# Nanobody variants against a putative pterin-4-alpha-carbinolamine dehydratase

The target was a putative pterin-4-alpha-carbinolamine dehydratase: MASDDSATGPRPLDPDEIDAARPTLPLWEWGDGVIRRSVEAPSFPAAIDFVRRVAEVAERRDHHPDIDIRWRTVTLALSTHSAGGLTVLDLESAREYDSLAPEPSV

The starting nanobody, numbered sequentially along its chain, was: QLQLVESGGGLVQAGGSMRLSCAASGFIGTFIVGWHRQAPGKQRELVAKIWGDKTRYDDSVKGRFTISRDNTKNTVYLQMNSLKVEDTAVYYCAARVITAFIEELYWGQGTQVTVSS

Predicted complex (target, then binder):
């Protein structure tokens, strides 16, 4: 049986889905229908290299973060404007950006 | 202000095992946490670190030490197996928030590990 559903994007996550996803992305800050992460690179060129990799992912996924670069710190913000909040596109993008992040020092 | 308290150190024979704990006074899920050690007359060195679901180890301890984190207890562990005399040191827990605009490194007071032959 086929559905005559012409919906063109993922739906916004409900509160239970957000609560379940939050611990899977512990380096991301959650609020106001947006998730944000800051990434410290070892140098300014390394920060730019990270942004270039983010850009390639964003183009492939056709889903683009806001990107703020302050010296060697890059802040990514994800939301799905057409859905009015967070969707699985935001979560999937965030997981991939985590895999690209440079190794932090301590 | 985050406080870190190490425990679990002591005397152990070479080849033995020991688990260190670093208990934090608050949530550490968004921190990078590391174990450092300082042997007498040596500089402090990073042994292992954990951030998110990732870990990294100094070559001298790979395969013998395991760092892990329990966010429900705000505690980071260092499981040390196949201990050697050269592992004798004071072990320190260090942590910082890894978000862009705040970089604070918190240190514990240290716990002594002594490996006897």
């Amino acid at each position: 049986m086929a559905s005559d559903d012409s919906a063109t994007g993922p739906r916004p996550l409900d509160p239970d889905e957000i609560d379940a996803a939050r611990p899977t992305l512990p380096l991301w800050e959650w609020g106001d229908g947006v998730i944000r992460r800051s990434v410290e690179a070892p140098s300014f060129p390394a920060a730019i290299d990270f942004v270039r990799r983010v850009a390639e992912v964003a183009e492939r996924r056709d889903h683009h973060p806001d990107i703020d670069i302050r010296w060697r710190t890059v802040t990514l913000a994800l939301s799905t404007h057409s859905a009015g909040g967070l969707t699985v596109l935001d979560l999937e993008s965030a997981r991939e950006y985590d895999s690209l992040a440079p190794e932090p020092s301590v | 202000q985050l406080q870190l308290v190490e425990s679990g150190g002591g005397l152990v024979q070479a080849g033995g095992s020991m688990r260190l704990s670093c208990a934090a006074s608050g949530f550490i899920g968004t921190f990078i946490v590391g174990w450092h050690r300082q042997a007498p007359g040596k500089q402090r060195e990073l042994v292992a670190k954990i951030w998110g679901d990732k870990t990294r180890y100094d070559d001298s301890v790979k395969g013998r030490f395991t760092i892990s984190r329990d966010n429900t207890k705000n505690t980071v562990y260092l499981q040390m197996n196949s201990l050697k005399v050269e592992d004798t040191a004071v072990y320190y827990c260090a942590a910082r928030v890894i978000t862009a605009f705040i970089e604070e490194l918190y240190w514990g007071q240290g716990t002594q590990v002594t490996v006897s032959s």

All structures and binding effects described here were computed, and none was measured in an experiment.

## Trial 1: W51A and R96W

Binder Trp51, in CDR2, lay against target Glu103 and Pro104, while Arg96, in CDR3, hydrogen-bonded to the backbone of target Ser105. The W51A/R96W variant was predicted to be strongly affinity-reducing. No reliable binding geometry emerged. Losing either the indole surface or the hydrogen bond could have been responsible.

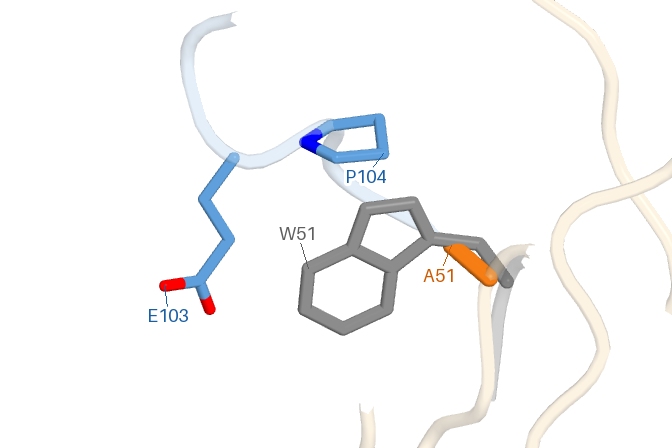
W51A overlaid on the baseline pose, with the old side chain gray, the new one orange, and target Glu103 and Pro104 blue. These views use one predicted model apiece and draw its polar contacts as dashes; the text follows the consensus of the predictions, so the two can differ.

## Trial 2: K49F and G52R

In CDR2, Lys49 formed a salt bridge with target Glu103, hydrogen-bonded to the Pro104 backbone and touched Val106. Binder Gly52 grazed target Pro26 and Leu27. Owing to K49F and G52R, the modelled complex weakened greatly, and its arrangement became uncertain. Phenylalanine can make neither of lysine's polar interactions, a plausible cause, although G52R may have contributed.

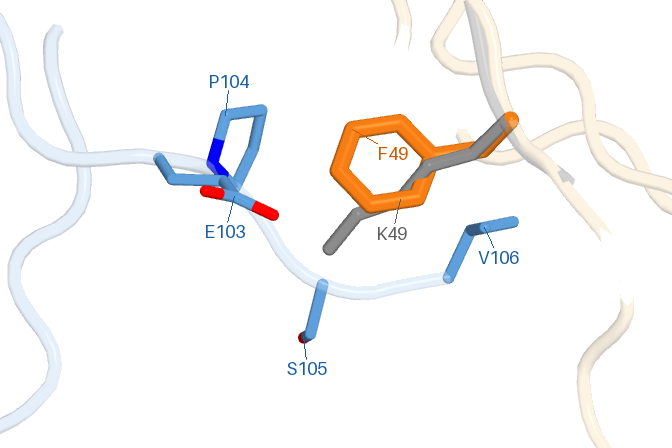
K49F overlaid on the baseline pose, beside target Glu103 through Val106.

## Trial 3: I32V

Ile32, in CDR1, rested against target Pro104 and Val106. When I32V was tried, predicted binding held steady, and the mutation was not kept. Valine preserved both contacts, and binder Arg96 gained a hydrogen bond to target Ser105. Isoleucine's extra carbon appeared dispensable on this nonpolar patch.

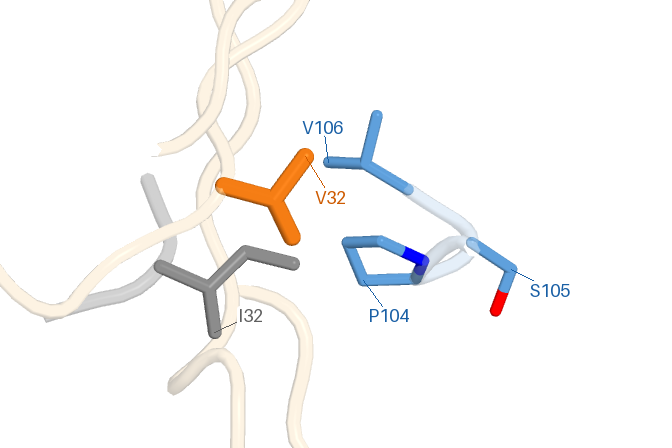
I32V beside target Pro104, Ser105 and Val106.

## Trial 4: K49R and L105I

Binder Lys49 engaged target Glu103, Pro104 and Val106, whereas Leu105, in CDR3, only brushed that valine. For predicted binding, K49R with L105I was highly detrimental. The nanobody could not be placed with confidence. Arginine retains the charge, so its larger, planar group may have fitted poorly, though the mutations were not separated.

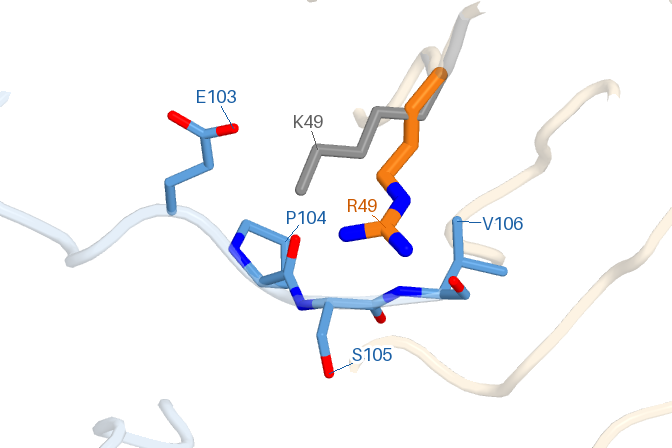
K49R overlaid on the baseline pose, near target Glu103 through Val106.

## Trial 5: T99H

Thr99, in CDR3, made only glancing contact with target Glu29 and Ser38. The T99H substitution was neutral with respect to computed affinity and was set aside. Histidine settled against target Glu29, but binder Ala100 lost contact with target Ser38, perhaps an even exchange.

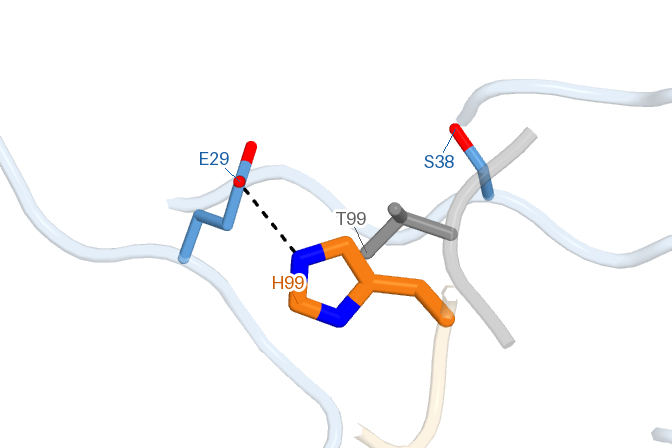
T99H with target Glu29 and Ser38.

## Trial 6: K49S and R56M

Lys49 and Arg56, both in CDR2, each formed a salt bridge with target Glu103. With K49S and R56M present, the binder's hold was expected to loosen. No dependable pose was found. Neither replacement is charged, so the target carboxylate probably lost both its partners.

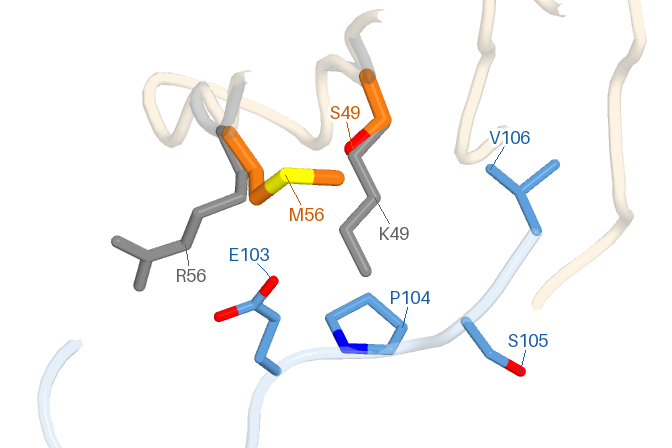
K49S and R56M overlaid on the baseline pose, beside target Glu103 through Val106.

## Trial 7: R96N

Binder Arg96 hydrogen-bonded to the backbone of target Ser105. R96N was an affinity-neutral change in the prediction, and the starting design remained the baseline. Asparagine kept that bond and met target Val106, while binder Ala100 left target Ser38. A short, uncharged polar residue apparently sufficed in this background.

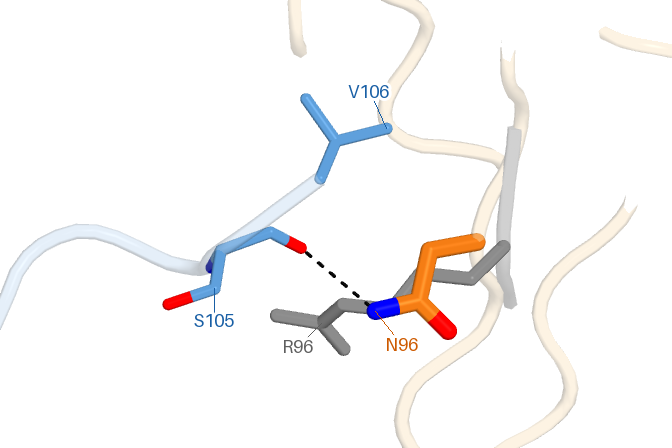
R96N near target Ser105 and Val106, with the old binder overlaid on the new pose.

## Trial 8: F101A

Phe101, in CDR3, had no persistent contact with the target. Owing to F101A, the modelled complex strengthened greatly, and this variant became the baseline.

Alanine made no lasting contact either, but the interface changed elsewhere. Binder Lys54 gained a hydrogen bond to the backbone of target Asp98, and binder Arg96 gained one to target Ser105, along with packing against Val106. Binder Ile98 and Ala100 gave up their packing against target Leu27 and Ser38, respectively. The effect seemed indirect: the bulky ring may have kept the loop from settling favorably.

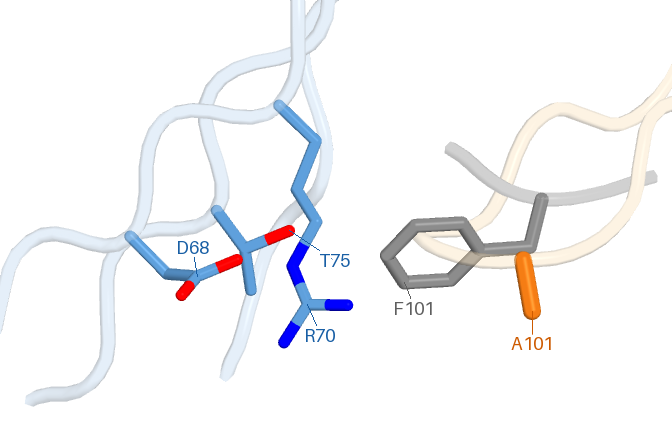
F101A with target Asp68, Arg70 and Thr75.

## Trial 9: G29S and K54L

Gly29, in CDR1, skimmed target Pro26 and Leu27, and Lys54, in CDR2, bonded to the backbone of target Asp98. When G29S and K54L were tried, predicted binding dropped sharply.

Neither new residue held a contact, and the nanobody shifted. Its Trp51 met target Leu27 and its Asp53 met target Pro23, while its Lys49 lost packing against target Glu103 and its Arg96 lost polar links to target Glu40 and Ser105. Disturbing these interactions probably outweighed the gains.

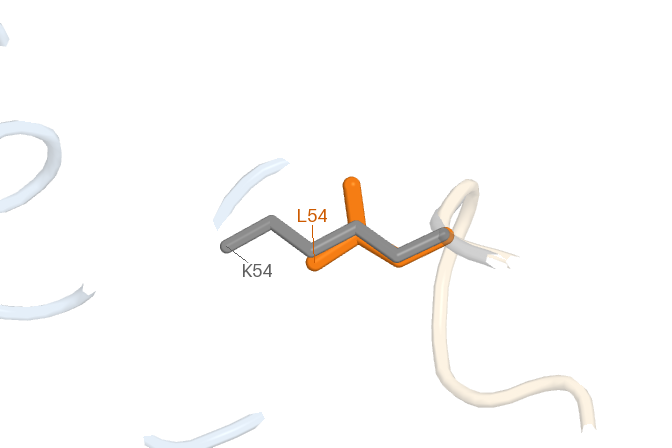
K54L, with the old binder overlaid on the new pose and no target residue near enough to draw.

## Trial 10: R96K and L105V

In this baseline, binder Arg96 formed a salt bridge with target Glu40, hydrogen-bonded to Ser105 and touched Val106, which binder Leu105 also grazed. The R96K and L105V substitutions greatly reduced predicted affinity.

Lysine retained only the hydrogen bonds, and valine made no stable contact. Binder Lys54, Ile98 and Ala100 also lost links to target Asp98, Glu40 and Ser38, respectively. Although chemically conservative, the pair may have unseated CDR3.

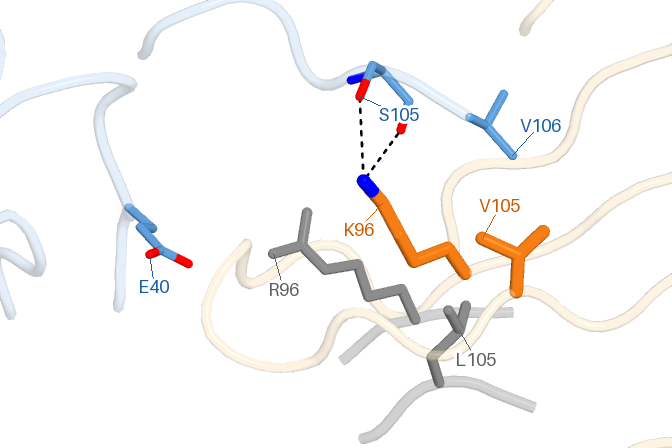
R96K and L105V beside target Glu40, Ser105 and Val106.

## Trial 11: K54N and E103N

Binder Lys54 bonded to the backbone of target Asp98, while the binder's own Glu103, in CDR3, sat near the like charge of target Glu40. With K54N and E103N present, the binder's hold was expected to tighten, and both entered the baseline.

Binder Asn103 hydrogen-bonded to target Glu40, whereas Asn54 had no regular partner. Binder Ile98 gained contact with target Ser38, though binder Arg96 kept only its bond to the target Ser105 backbone. Exchanging repulsion for a hydrogen bond was a likely benefit, but neither mutation was tested alone.

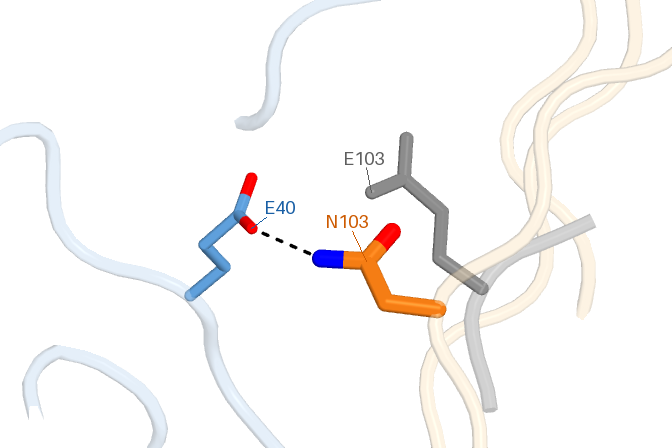
E103N beside target Glu40.

## Trial 12: R96W and I98L

Binder Arg96 bonded to the target Ser105 backbone, and Ile98, also in CDR3, lay on the target strand bearing Ser38 and Glu40. With R96W and I98L in place, the predicted hold loosened severely, leaving no trustworthy pose. Both variants containing R96W fared badly, suggesting that a large ring suited this position poorly, although each carried another mutation.

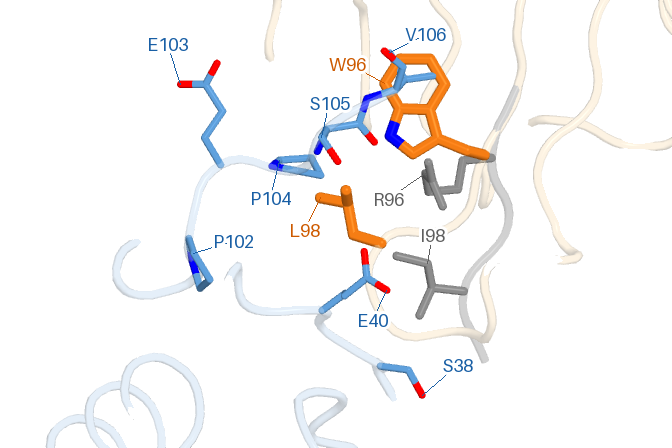
I98L and R96W overlaid on the baseline pose, near target Ser38, Glu40 and Pro102 through Val106.

## Trial 13: A100L

Ala100, in CDR3, hydrogen-bonded through its backbone to target Ser38. A100L was computed to be affinity-neutral and was not retained. Leucine kept the bond and reached target Asp68, Arg70 and Thr75, while binder Thr99 met target Glu29. Covering such polar residues with hydrocarbon probably offered little reward.

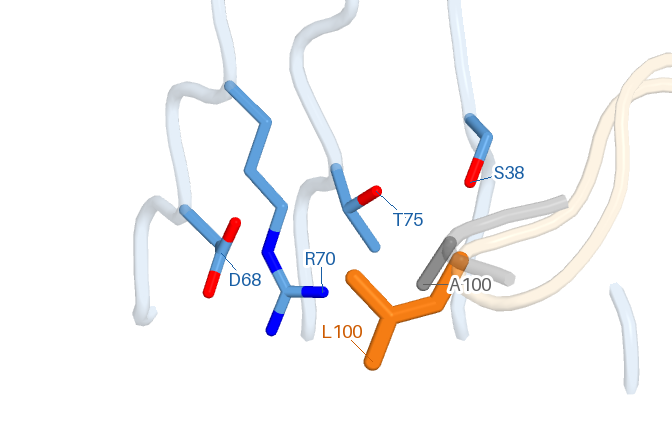
A100L among target Ser38, Asp68, Arg70 and Thr75.

## Trial 14: W51I and I98H

Binder Trp51 spanned target Leu27, Glu103 and Pro104, and binder Ile98 touched target Ser38 and Glu40. Owing to W51I and I98H, the modelled complex weakened greatly.

Binder Ile51 kept the nonpolar contacts but no longer reached target Glu103. Binder His98 retained both neighbors, yet binder Asn103 lost its bond to target Glu40. New packing by binder Ile32 and Thr99 did not compensate. The broad indole may have been missed, or histidine may have disturbed CDR3.

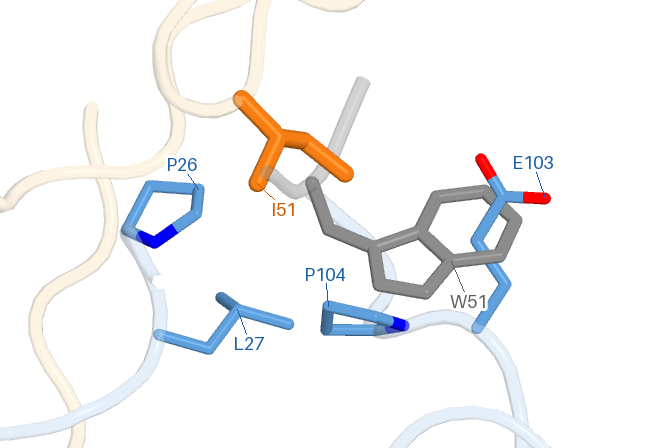
W51I with target Pro26, Leu27, Glu103 and Pro104.

## Trial 15: G34E and D53E

Gly34, in CDR1, scarcely reached target Val106, and Asp53, in CDR2, brushed target Pro26. When G34E and D53E were tried, computed binding fell steeply. The docking geometry was unresolved. Glutamate in place of glycine might have crowded the target's terminal valine, though D53E could not be excluded as a cause.

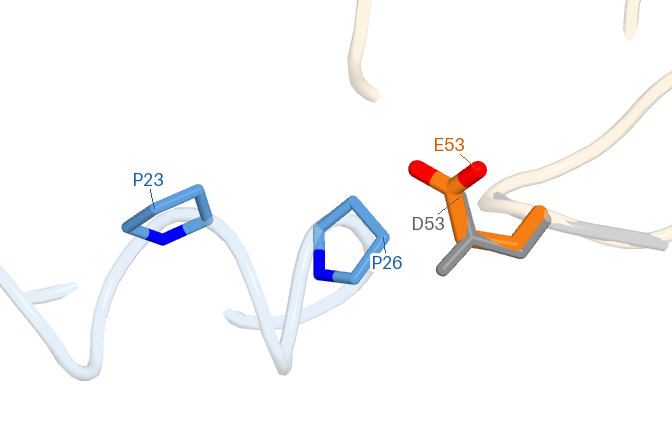
D53E overlaid on the baseline pose, near target Pro23 and Pro26.

## Trial 16: V33M and A100N

Val33, in CDR1, lightly touched target Val106, and the backbone of binder Ala100 bonded to target Ser38. As far as predicted binding went, V33M with A100N was neutral, so the baseline stood.

Methionine remained peripheral, while Asn100 made backbone hydrogen bonds to target Ser38 and Arg70 and touched Thr75. Binder Leu105 gained packing against target Val106, and binder Arg56 lost packing against target Glu103. Position 100 again seemed tolerant of a larger side chain.

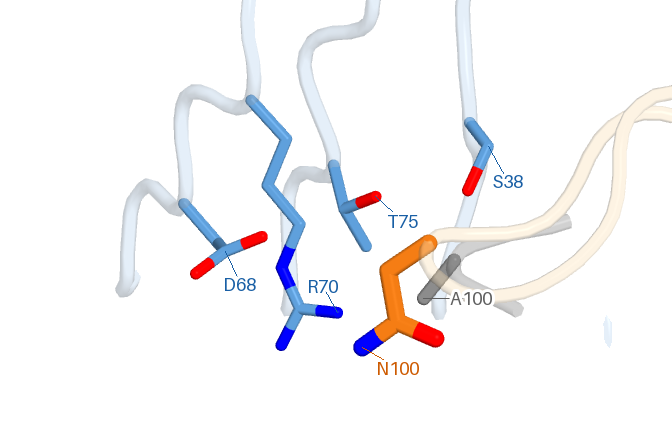
A100N among target Ser38, Asp68, Arg70 and Thr75.

## Trial 17: I32V and I98V

Binder Ile32 rested on target Pro104 and Val106, and binder Ile98 on target Ser38 and Glu40. The I32V and I98V substitutions enhanced predicted affinity, and both were carried forward.

Each valine kept the same partners, while binder Arg56 lost packing against target Glu103, so the contacts did not explain the gain. The earlier neutrality of I32V hinted at a role for I98V, but that comparison involved a different baseline.

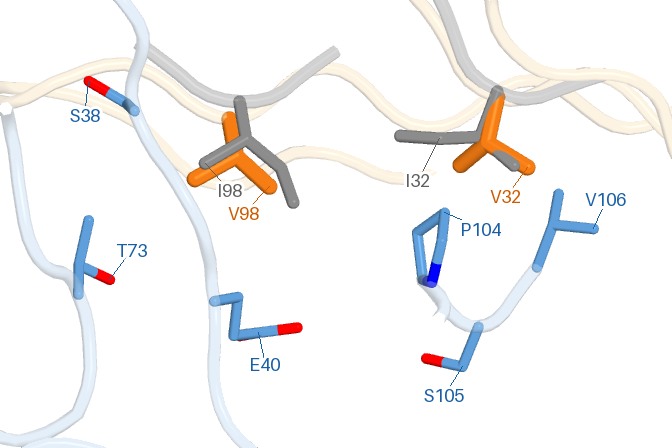
I32V and I98V with target Ser38, Glu40, Thr73 and Pro104 through Val106.

## Trial 18: G34D and T99P

Binder Gly34 had marginal contact with target Val106, as did binder Thr99 with target Glu29, Ser38 and Thr73. With G34D and T99P present, the hold was expected to loosen greatly. No convincing pose emerged. An acid at position 34 again accompanied a large loss, although proline could also have distorted CDR3 by restricting its backbone.

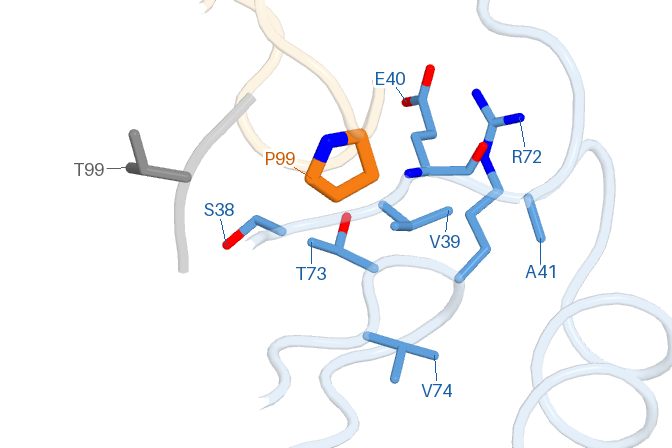
T99P overlaid on the baseline pose, beside target Ser38 through Ala41 and Arg72 through Val74.

## Trial 19: R96L

Binder Arg96 still hydrogen-bonded to the target Ser105 backbone. R96L was predicted to be strongly affinity-reducing.

Leucine merely grazed target Ser105 and Val106. Binder Thr30, Lys49 and Val98 lost packing against target Leu27, Glu103 and Ser38, respectively, although the binder Ala100 backbone gained a bond to target Glu29. Since asparagine had been tolerated earlier, hydrogen bonding probably mattered here. It was no guarantee, as the R96K/L105V variant had kept such bonds and still fared badly.

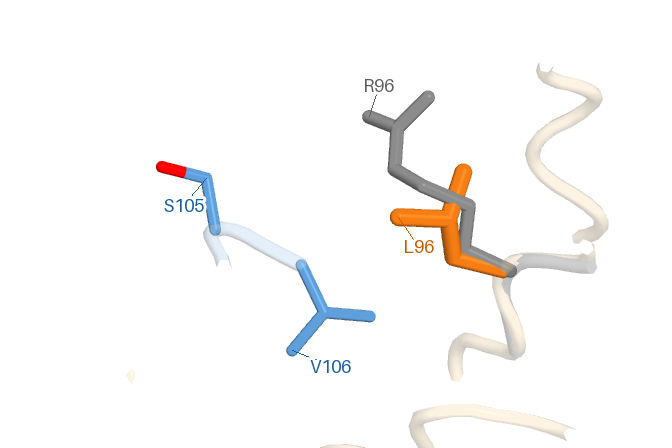
R96L near target Ser105 and Val106, with the old binder overlaid on the new pose.

## The best design and what the predictions favored

The highest-ranked design carried I32V, K54N, I98V, F101A and E103N. It was predicted to bind far better than the start, with a confidently modelled interface.

Its sequence was: QLQLVESGGGLVQAGGSMRLSCAASGFIGTFVVGWHRQAPGKQRELVAKIWGDNTRYDDSVKGRFTISRDNTKNTVYLQMNSLKVEDTAVYYCAARVVTAAINELYWGQGTQVTVSS

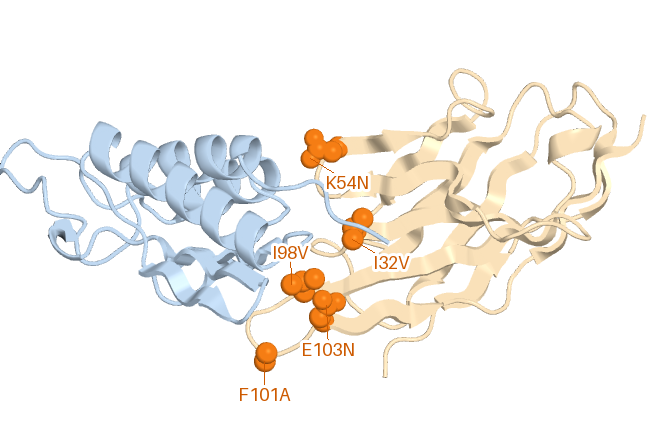
The final complex, with the target pale blue, the binder pale orange and the mutated side chains as orange spheres.

The predictions favored a binder that gripped the target's C-terminal loop, Glu103 through Val106. Binder Lys49 and Arg56 supplied positive charge for the glutamate, Trp51 offered a broad aromatic face, and valine or isoleucine at position 32 covered target Pro104 and Val106. Binder Lys49, Arg96 and framework His36 hydrogen-bonded to the loop's backbone, while Thr30 and Trp51 also rested on target Leu27.

Along the strand bearing target Ser38 and Glu40, the preferred CDR3 had a compact valine at 98, a backbone hydrogen bond from 100, a small residue at 101 and a neutral amide at 103. Extra contacts from positions 99 and 100 brought no predicted gain.

The clearest features to avoid were phenylalanine at binder position 101 and leucine at 96. Paired mutations also argued, less directly, against replacing binder Lys49 or Trp51, placing an acid at 34, or leaving a negative charge beside target Glu40.